Editing a nanobody against a Roseibium DUF6455 protein

The target is a DUF6455 family protein from Roseibium: MNWMNRLNHRAELMGRMLETIGVNTHDLEGHIPGEELNAAAARCEDCSHAGECRTWLEQNACGSSVPMEACPNHDLFVTWSNKPPKSTS

The starting nanobody, numbered sequentially along its chain, is: QVQLVESGGGLVQPGGSLRLSCAASRSISNYYNIGWYRQAPGKERESVASHLLGDRAYYADSVKGRFTISRDNAKNTVYLQMNSLKPEDTAVYYCTTFDILRGRQSWGQGTQVTVSS

The predicted pose of the binder on its target:
């Protein structure tokens, strides 16, 4: 398996998690520190729950108010989901 | 969409060096993983190197210690320094970016590297 494709797949799971809990990634661009995004991506890369994550996302396709309990980014993503939109345009 | 243009490929003798460049059409700082793939004739495309956020770099075992990936965010450019080149390194090298927030990958056109004696 191509290891770079595997890393990109982990970032895809992260994006799907954010969508499922109602975080608009367009609204986040420019409003979260790059360090926070890097840390979140790194936790997802090292996560041993990717299969559980895919299953959870399928089971919660209609949405969820909180991330999967086992998600290493659970608390951070709750914080991101509670930020009000800051768009002025 | 990020447009990517590779340069720096060419013909080189075994043991030689090349530096590949990849110019991006927009900022590639805060939200992109960057990488190089290569594809030799008759083979599948393979990962060569990636440069992730937080200055983290990963390399294929076959190039570790010989190749170095870097990025210059001020110039929106990605580099692959290739040293101690071997005939097995002969391939078309592709620059790629992955938008972490949107899950979208962009590819360059490729640049040929030929290592021959």
């Amino acid at each position: 398996m191509n290891w770079m494709n595997r890393l990109n797949h982990r970032a895809e799971l992260m994006g799907r998690m954010l969508e499922t809990i109602g975080v608009n990634t367009h609204d986040l661009e420019g409003h979260i520190p790059g360090e926070e995004l890097n840390a979140a991506a790194a936790r997802c890369e090292d996560c041993s729950h990717a299969g559980e994550c895919r299953t959870w996302l399928e089971q919660n396709a209609c949405g969820s108010s909180v991330p999967m309990e086992a998600c290493p980014n659970h608390d951070l993503f709750v914080t991101w989901s509670n930020k009000p939109p800051k768009s002025t345009s | 969409q990020v447009q990517l243009v590779e340069s720096g490929g060419g013909l080189v003798q075994p043991g030689g060096s090349l530096r590949l460049s990849c110019a991006a059409s927009r900022s590639i700082s805060n939200y992109y993983n960057i990488g190089w793939y290569r594809q030799a004739p008759g083979k599948e495309r393979e990962s060569v190197a990636s440069h992730l956020l937080g200055d983290r770099a990963y390399y294929a075992d076959s190039v570790k210690g010989r190749f170095t990936i870097s990025r210059d965010n001020a110039k929106n450019t990605v580099y692959l320094q290739m040293n101690s080149l071997k005939p097995e390194d002969t391939a078309v090298y592709y620059c790629t970016t992955f938008d972490i927030l949107r899950g979208r990958q962009s590819w360059g056109q490729g640049t040929q590297v030929t290592v021959s004696s």

All structures and binding effects here are computational predictions that would take experiments to confirm.

What does Leu53Ser, in the nanobody's CDR2 loop, do?

Result: By the model, this variant is about as likely to bind as the starting design. Leu53 rests against target Leu37 and Asn38, whereas the small, polar serine makes a hydrogen bond to Asn38. The bond may roughly repay the lost packing. The starting design remains the parent, the best design so far and the base for the next edit.

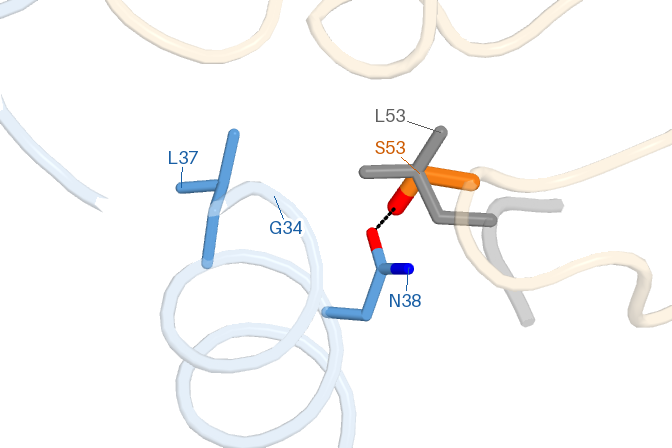
Leu53Ser near target Gly34, Leu37 and Asn38, with the old side chain gray, the new one orange and target residues blue. The close-ups each come from a single predicted structure, whose polar contacts are dashed; the text goes by what most predictions agree on, which may be fewer bonds.

What happens with Tyr58Val + Leu101Phe, in CDR2 and CDR3?

Result: The model makes this variant far more likely to bind, and it becomes the parent. Val58 keeps the tyrosine's contact with target Trp3 and adds Leu7. Leu101 lies against target Thr25, Glu29 and Leu37, but in the shifted pose Phe101 covers Gly15, Glu19, Thr25 and Leu28. Binder Asn33 and Tyr37 also gain hydrogen bonds to target Asn8 and Asn2, respectively. A better hydrophobic fit is a plausible cause, though neither edit can be credited alone.

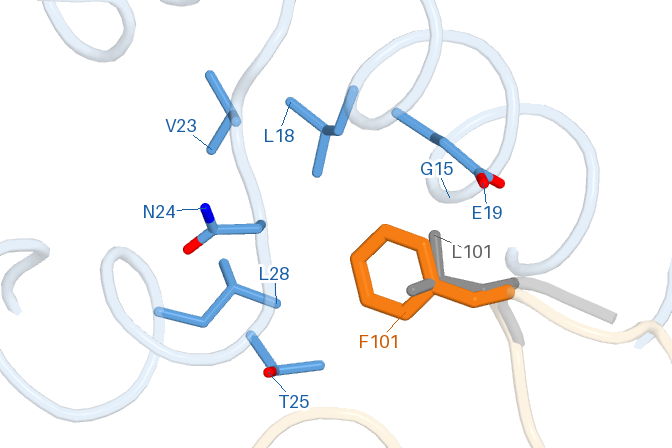
Leu101Phe among target Gly15, Glu19, Thr25 and Leu28, with the old binder overlaid on the new pose.

How does Arg102Ala + Gly103Asn, in CDR3, fare?

Result: It is less likely to bind than the parent, by the model. Asn103 packs against target Glu12 and hydrogen-bonds to it, but Ala102 gives up the arginine's glancing contact with target Glu19, and binder Val58 leaves target Leu7. Losing a positive charge near acidic residues might contribute, but the contacts offer no clear cause.

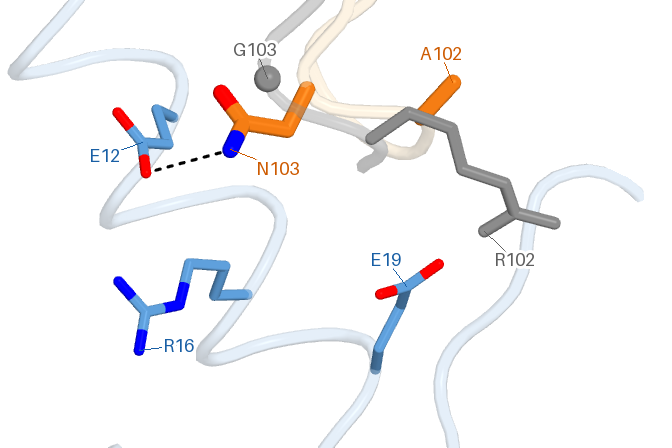
Arg102Ala + Gly103Asn beside target Glu12, Arg16 and Glu19.

What is the effect of Gly35Asp, at the end of CDR1?

Result: Binding becomes less likely in the model. Gly35 only grazes target Met4, while aspartate packs against it and hydrogen-bonds to target Asn8. Nearby, binder Tyr37 loses its hold on target Asn2. Taking a charged group out of water to sit beside a methionine may cost more than the new bond returns.

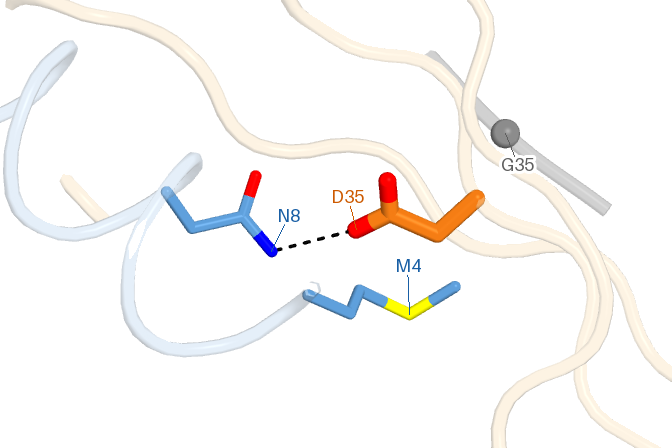
Gly35Asp with target Met4 and Asn8.

What about Ile100Phe, in CDR3?

Result: This variant is far less likely to bind, by the model. Ile100 sits on target Ala11 and Gly15. The larger ring leaves Ala11 and spreads over target Met14, Gly15, Leu18, Thr25 and Leu37. The pose shifts, and binder Ser47 and Ser50 lose contacts with target Met4. In this parent, fitting the ring seems to disturb the rest of the interface.

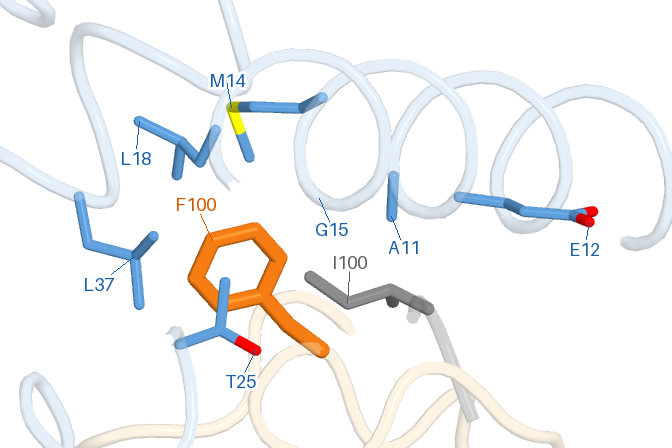
Ile100Phe among target Ala11, Met14, Gly15, Leu18, Thr25 and Leu37.

What comes of Ser29Gln + Leu53Phe + Phe98Ile, one edit in each loop?

Result: The model rates it far less likely to bind. Gln29 loses the serine's hydrogen bond to target Glu29. Phe53 keeps target Leu37 and adds Ala41, and Ile98 touches target Asn8 and Glu12 just as Phe98 does. Binder Tyr37 also loses its bond to target Asn2. The broken bonds may matter, but the drop cannot be assigned to one edit.

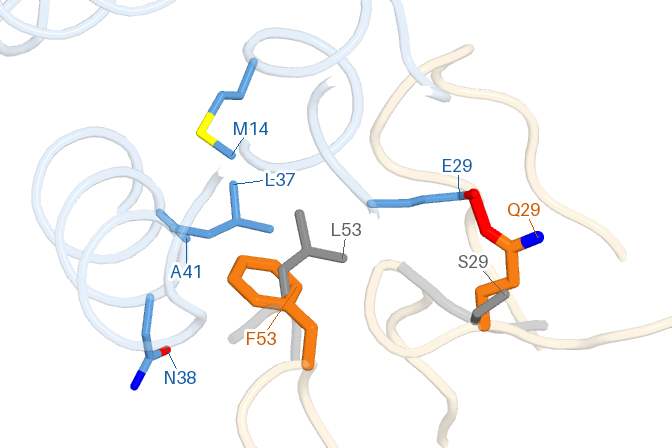
Ser29Gln + Leu53Phe with target Met14, Glu29, Leu37, Asn38 and Ala41.

How does Gly54Leu + Gly103Arg, replacing glycines in CDR2 and CDR3, compare?

Result: It comes out less likely to bind in the model. Both glycines only skim the target. Leu54 now packs against target Gly34 and Asn38, and Arg103 lies along target Glu12 and Arg16 and forms a salt bridge with Glu19. However, binder Arg56 loses its bond to target Asn38, and binder Phe101 leaves Glu19. The new side chains may be displacing their neighbors.

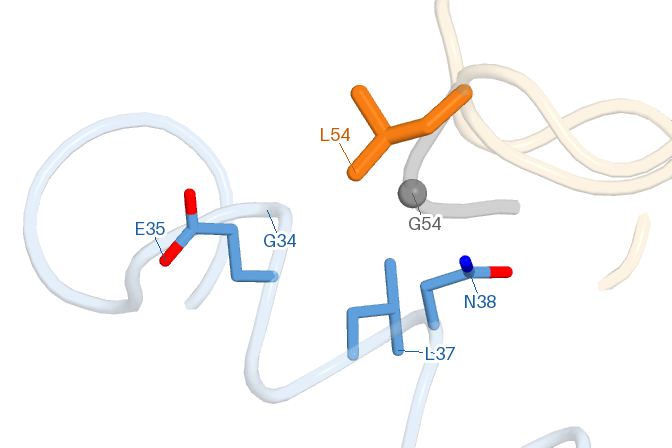
Gly54Leu beside target Gly34, Glu35, Leu37 and Asn38.

What does Tyr31Phe, which removes a hydroxyl from CDR1, change?

Result: By the model, the variant is less likely to bind. Tyr31 rests on target Thr25, but phenylalanine finds no lasting partner. The pose shifts, bringing binder Tyr32 onto the target while binder Val58 and Phe101 lose target Leu7 and Gly15, respectively. The hydroxyl makes no predicted bond to the target in the parent, so it may help indirectly by positioning the ring.

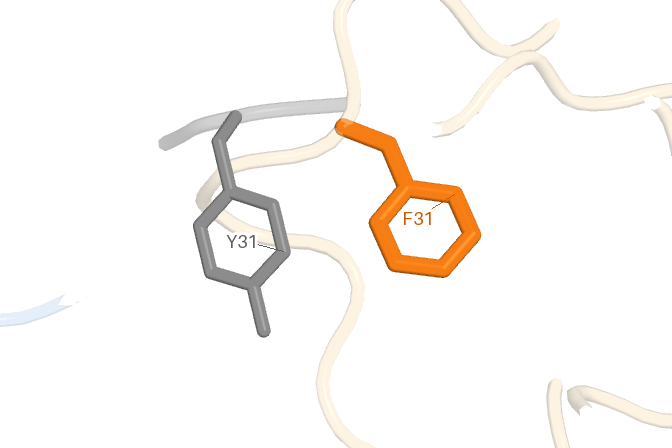
Tyr31Phe, with the old binder overlaid on the new pose and no target residues drawn.

And Arg56Gly + Ile100Asn, in CDR2 and CDR3?

Result: Predicted binding is far less likely. Glycine removes the arginine's salt bridge to target Glu45 and its hydrogen bond to target Asn38. Asn100 makes a backbone hydrogen bond with target Gly15, but sets a polar amide against nonpolar Ala11 and Met14, and the pose moves. Either the lost charge pair or the polarity mismatch could be responsible.

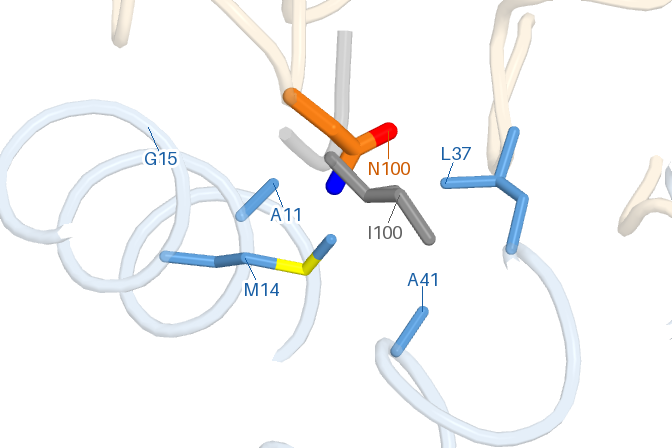
Ile100Asn near target Ala11, Met14 and Gly15, with the old binder overlaid on the new pose.

What does Gly54Ser do in CDR2?

Result: The variant is more likely to bind, by the model, and becomes the parent. Gly54 hovers near target Gly34, Leu37 and Asn38, whereas Ser54 settles on Ala41 and Ala42 and hydrogen-bonds to Glu45. Binder Leu52 also meets target Glu45, and binder Arg56 gains a salt bridge to target Asp46, though some contacts with target Asn2 and Met4 go. Serine appears small enough to fit over the alanines while offering a hydroxyl to the acid.

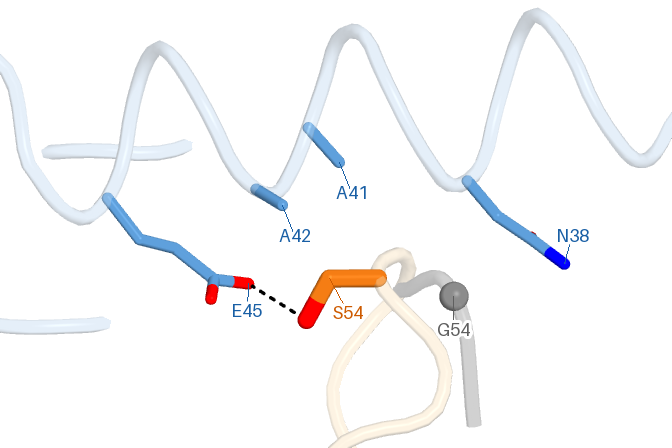
Gly54Ser with target Asn38, Ala41, Ala42 and Glu45, the old binder overlaid on the new pose.

How does Tyr31Phe + Gly35Arg + Gly103Pro, in CDR1 and CDR3, turn out?

Result: The model finds it far less likely to bind. In the parent, Tyr31 lies on target Thr25 and Leu28, while the glycines sit close to target Met4 and Glu12. The variant cannot be placed reliably, so it has no contacts to interpret. Crowding by arginine or a backbone constrained by proline are possible causes, and Tyr31Phe is already unfavorable alone in the earlier parent.

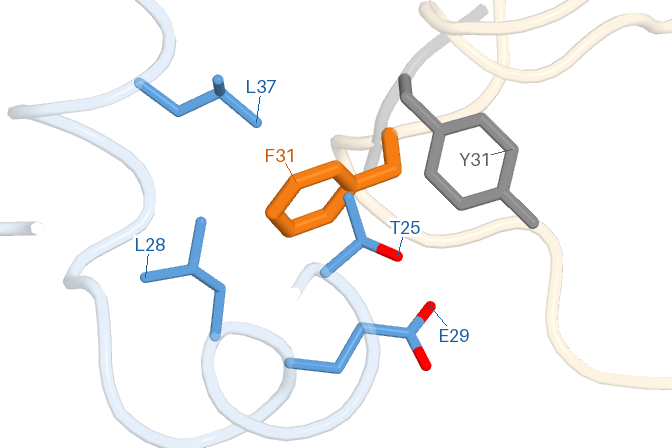
Tyr31Phe with target Thr25, Leu28, Glu29 and Leu37.

What follows from Asn30Asp + Asn33Thr + Ser54Tyr, in CDR1 and CDR2?

Result: This combination is far less likely to bind, by the model. Thr33 preserves the hydrogen bond to target Asn8. Asp30 loses the asparagine's packing on target Leu28 and Glu29, perhaps repelled by the glutamate. Bulky Tyr54 lies on target Gly34 and Asn38, without the serine's bond to Glu45, and binder Arg56 loses target Asp46. Undoing the contacts that come with Ser54 probably contributes.

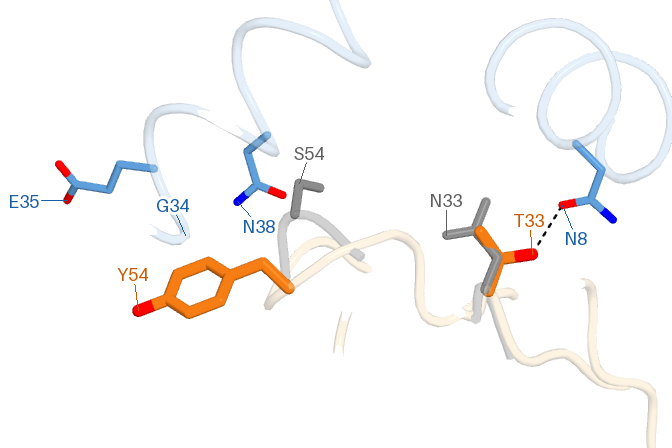
Asn33Thr + Ser54Tyr with target Asn8, Gly34, Glu35 and Asn38, the old binder overlaid on the new pose.

What about Leu53Ile, in CDR2?

Result: The modelled likelihood of binding is about the same, and the parent stays. Leu53 is only loosely engaged in this parent. Isoleucine packs against target Leu37 and Ala41, and its backbone hydrogen-bonds to target Asn38, while binder Asn30 loses target Leu28. The branched side chain seems to suit this nonpolar spot without bringing a net gain.

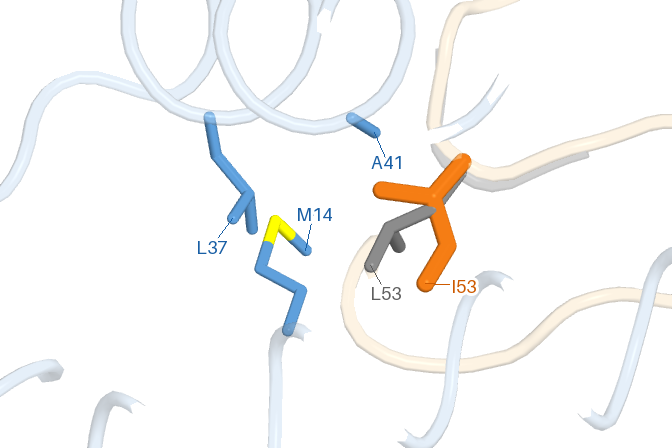
Leu53Ile beside target Met14, Leu37 and Ala41.

What happens with Tyr31His + Leu52Pro + Gly103Thr, across all three loops?

Result: The variant is about as likely to bind as the parent, by the model, and is not carried forward. His31 keeps target Thr25 but not Leu28, and Pro52 gives up the leucine's packing on target Leu7 and Glu45. In return, Thr103 meets target Glu12, and binder Asn33 and Arg56 gain hydrogen bonds to the target backbone. Gains and losses may cancel.

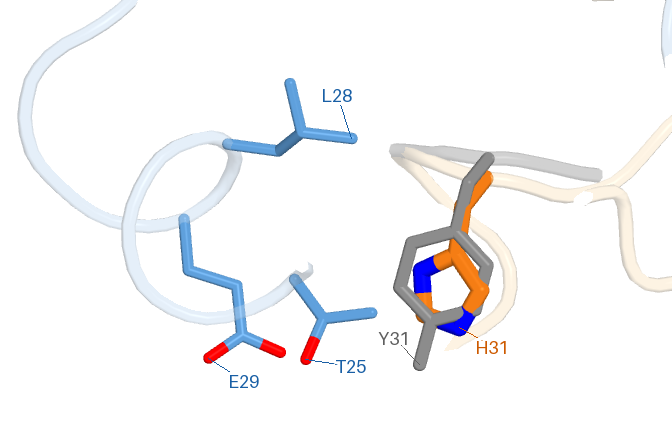
Tyr31His near target Thr25, Leu28 and Glu29.

How does Gln105Leu, late in CDR3, fare?

Result: It is less likely to bind, according to the model. Gln105 brushes target Met4, Asn5 and Asn8, and leucine brushes only Asn8. An amide may suit these asparagines better than a hydrocarbon does, but such faint contacts do not really explain the result.

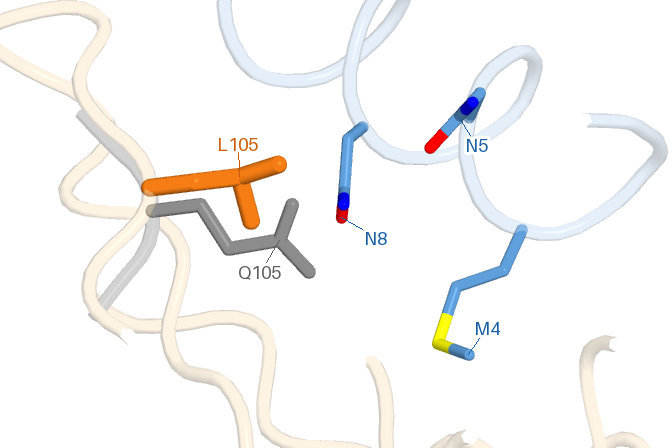
Gln105Leu with target Met4, Asn5 and Asn8.

What does Ser54Gly + Val58Tyr, restoring two starting residues in CDR2, do?

Result: By the model, binding is less likely. Tyr58 keeps the valine's contacts with target Trp3 and Leu7 and adds a hydrogen bond to Glu45. Gly54, however, loses the serine's bond to that glutamate and its packing on target Ala41 and Ala42. This fits the earlier gain from Ser54 alone, and leaves the separate effect of position 58 unresolved.

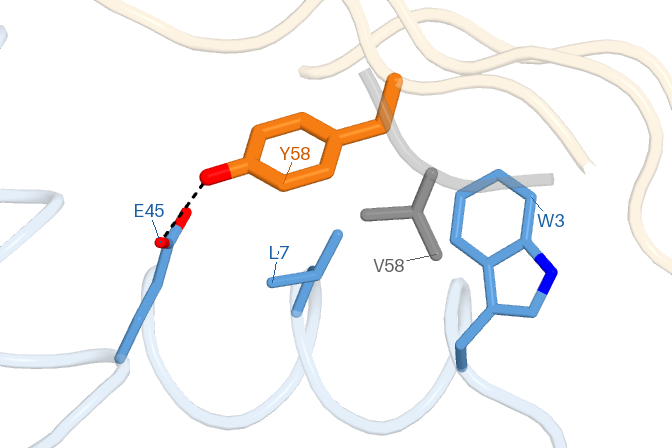
Val58Tyr beside target Trp3, Leu7 and Glu45.

What is the effect of Leu53Ser + Tyr59Trp + Phe98Asn, in CDR2 and CDR3?

Result: The model judges this variant far less likely to bind. Ser53 again hydrogen-bonds to target Asn38, and Trp59, like the tyrosine, hardly reaches target Trp3. Asn98 makes hydrogen bonds to target Asn8 but drops the ring's packing on Glu12. The pose shifts, and binder Asn33 loses its own bond to Asn8. Since Leu53Ser is neutral in the starting design, losing Phe98 is a reasonable suspect, though it is not tested alone.

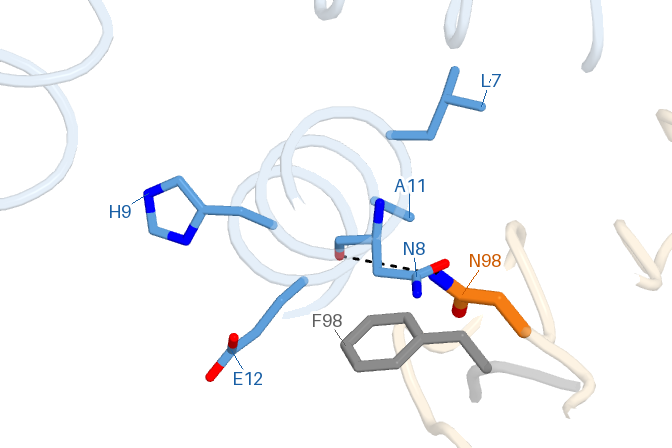
Phe98Asn among target Leu7, Asn8, His9, Ala11 and Glu12.

How does Leu53Ile + Ile100Phe + Arg102Tyr, in CDR2 and CDR3, compare?

Result: It is more likely to bind, by the model, and all three edits are kept. Ile53 packs against target Leu37 and Ala41. Phe100 retains the isoleucine's contacts with target Ala11 and Gly15 and adds Met14, Leu18 and Leu28. Tyr102 rests on target Thr25, where arginine only skims Glu12, and binder Tyr31 gains a hydrogen bond to the backbone of target Leu28. Ile100Phe alone is strongly unfavorable in an earlier parent, but here the pose holds. Ile53, Tyr102 or the inherited Ser54 may help accommodate the ring.

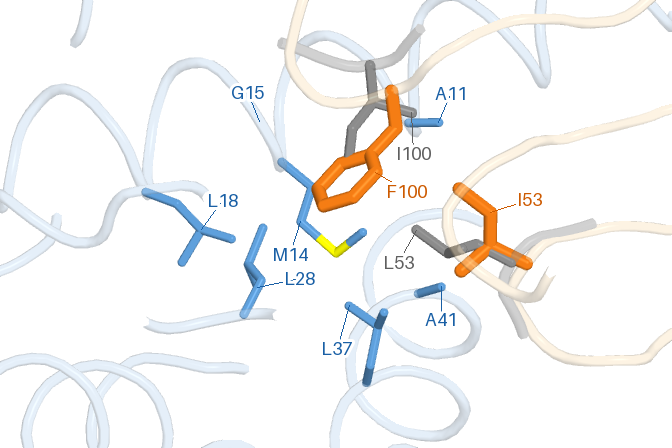
Leu53Ile + Ile100Phe with target Ala11, Met14, Gly15, Leu18, Leu28, Leu37 and Ala41.

The best design overall carries Leu53Ile + Gly54Ser + Tyr58Val + Ile100Phe + Leu101Phe + Arg102Tyr. Its interface is confidently predicted, and by the model it is far more likely to bind than the starting nanobody.

Its sequence is: QVQLVESGGGLVQPGGSLRLSCAASRSISNYYNIGWYRQAPGKERESVASHLISDRAVYADSVKGRFTISRDNAKNTVYLQMNSLKPEDTAVYYCTTFDFFYGRQSWGQGTQVTVSS

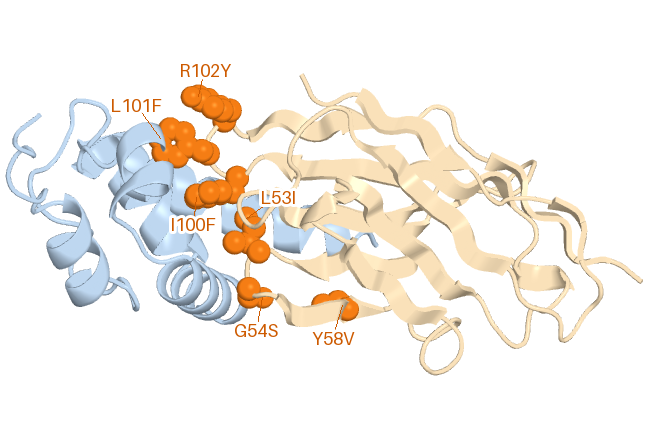
The final complex, with the target pale blue, the binder pale orange and side chains that differ from the start as orange spheres.

For this target, the predictions favor an aromatic CDR3 laid across the helices. Binder Phe98 covers target Asn8 and Glu12, Phe100 fills the nonpolar patch around target Ala11, Met14, Gly15 and Leu18, and Phe101 and Tyr102 gather around target Thr25. These residues are best treated as a set, because the ring at position 100 is favored only in combination.

In CDR2, they favor a small hydrogen-bond donor at position 54 and arginine at 56, facing target Ala42 and the acidic Glu45 and Asp46. Position 53 is more tolerant. Binder Tyr37, Ser47, Ser50 and Val58 hold the target's N-terminal end around Trp3 and Met4. In CDR1, the preference is for a ring with a polar group at 31 and a hydrogen-bonding partner for target Asn8 at 33.

The predictions argue against a charge at binder position 35, bulk at 54, phenylalanine at 31 and leucine at 105. Variants that give up Arg56 or Phe98 also fare poorly, though always alongside other edits. Extra contacts at the edited residue are not enough, since several variants gain them, loosen the interface elsewhere and end up less likely to bind in the model.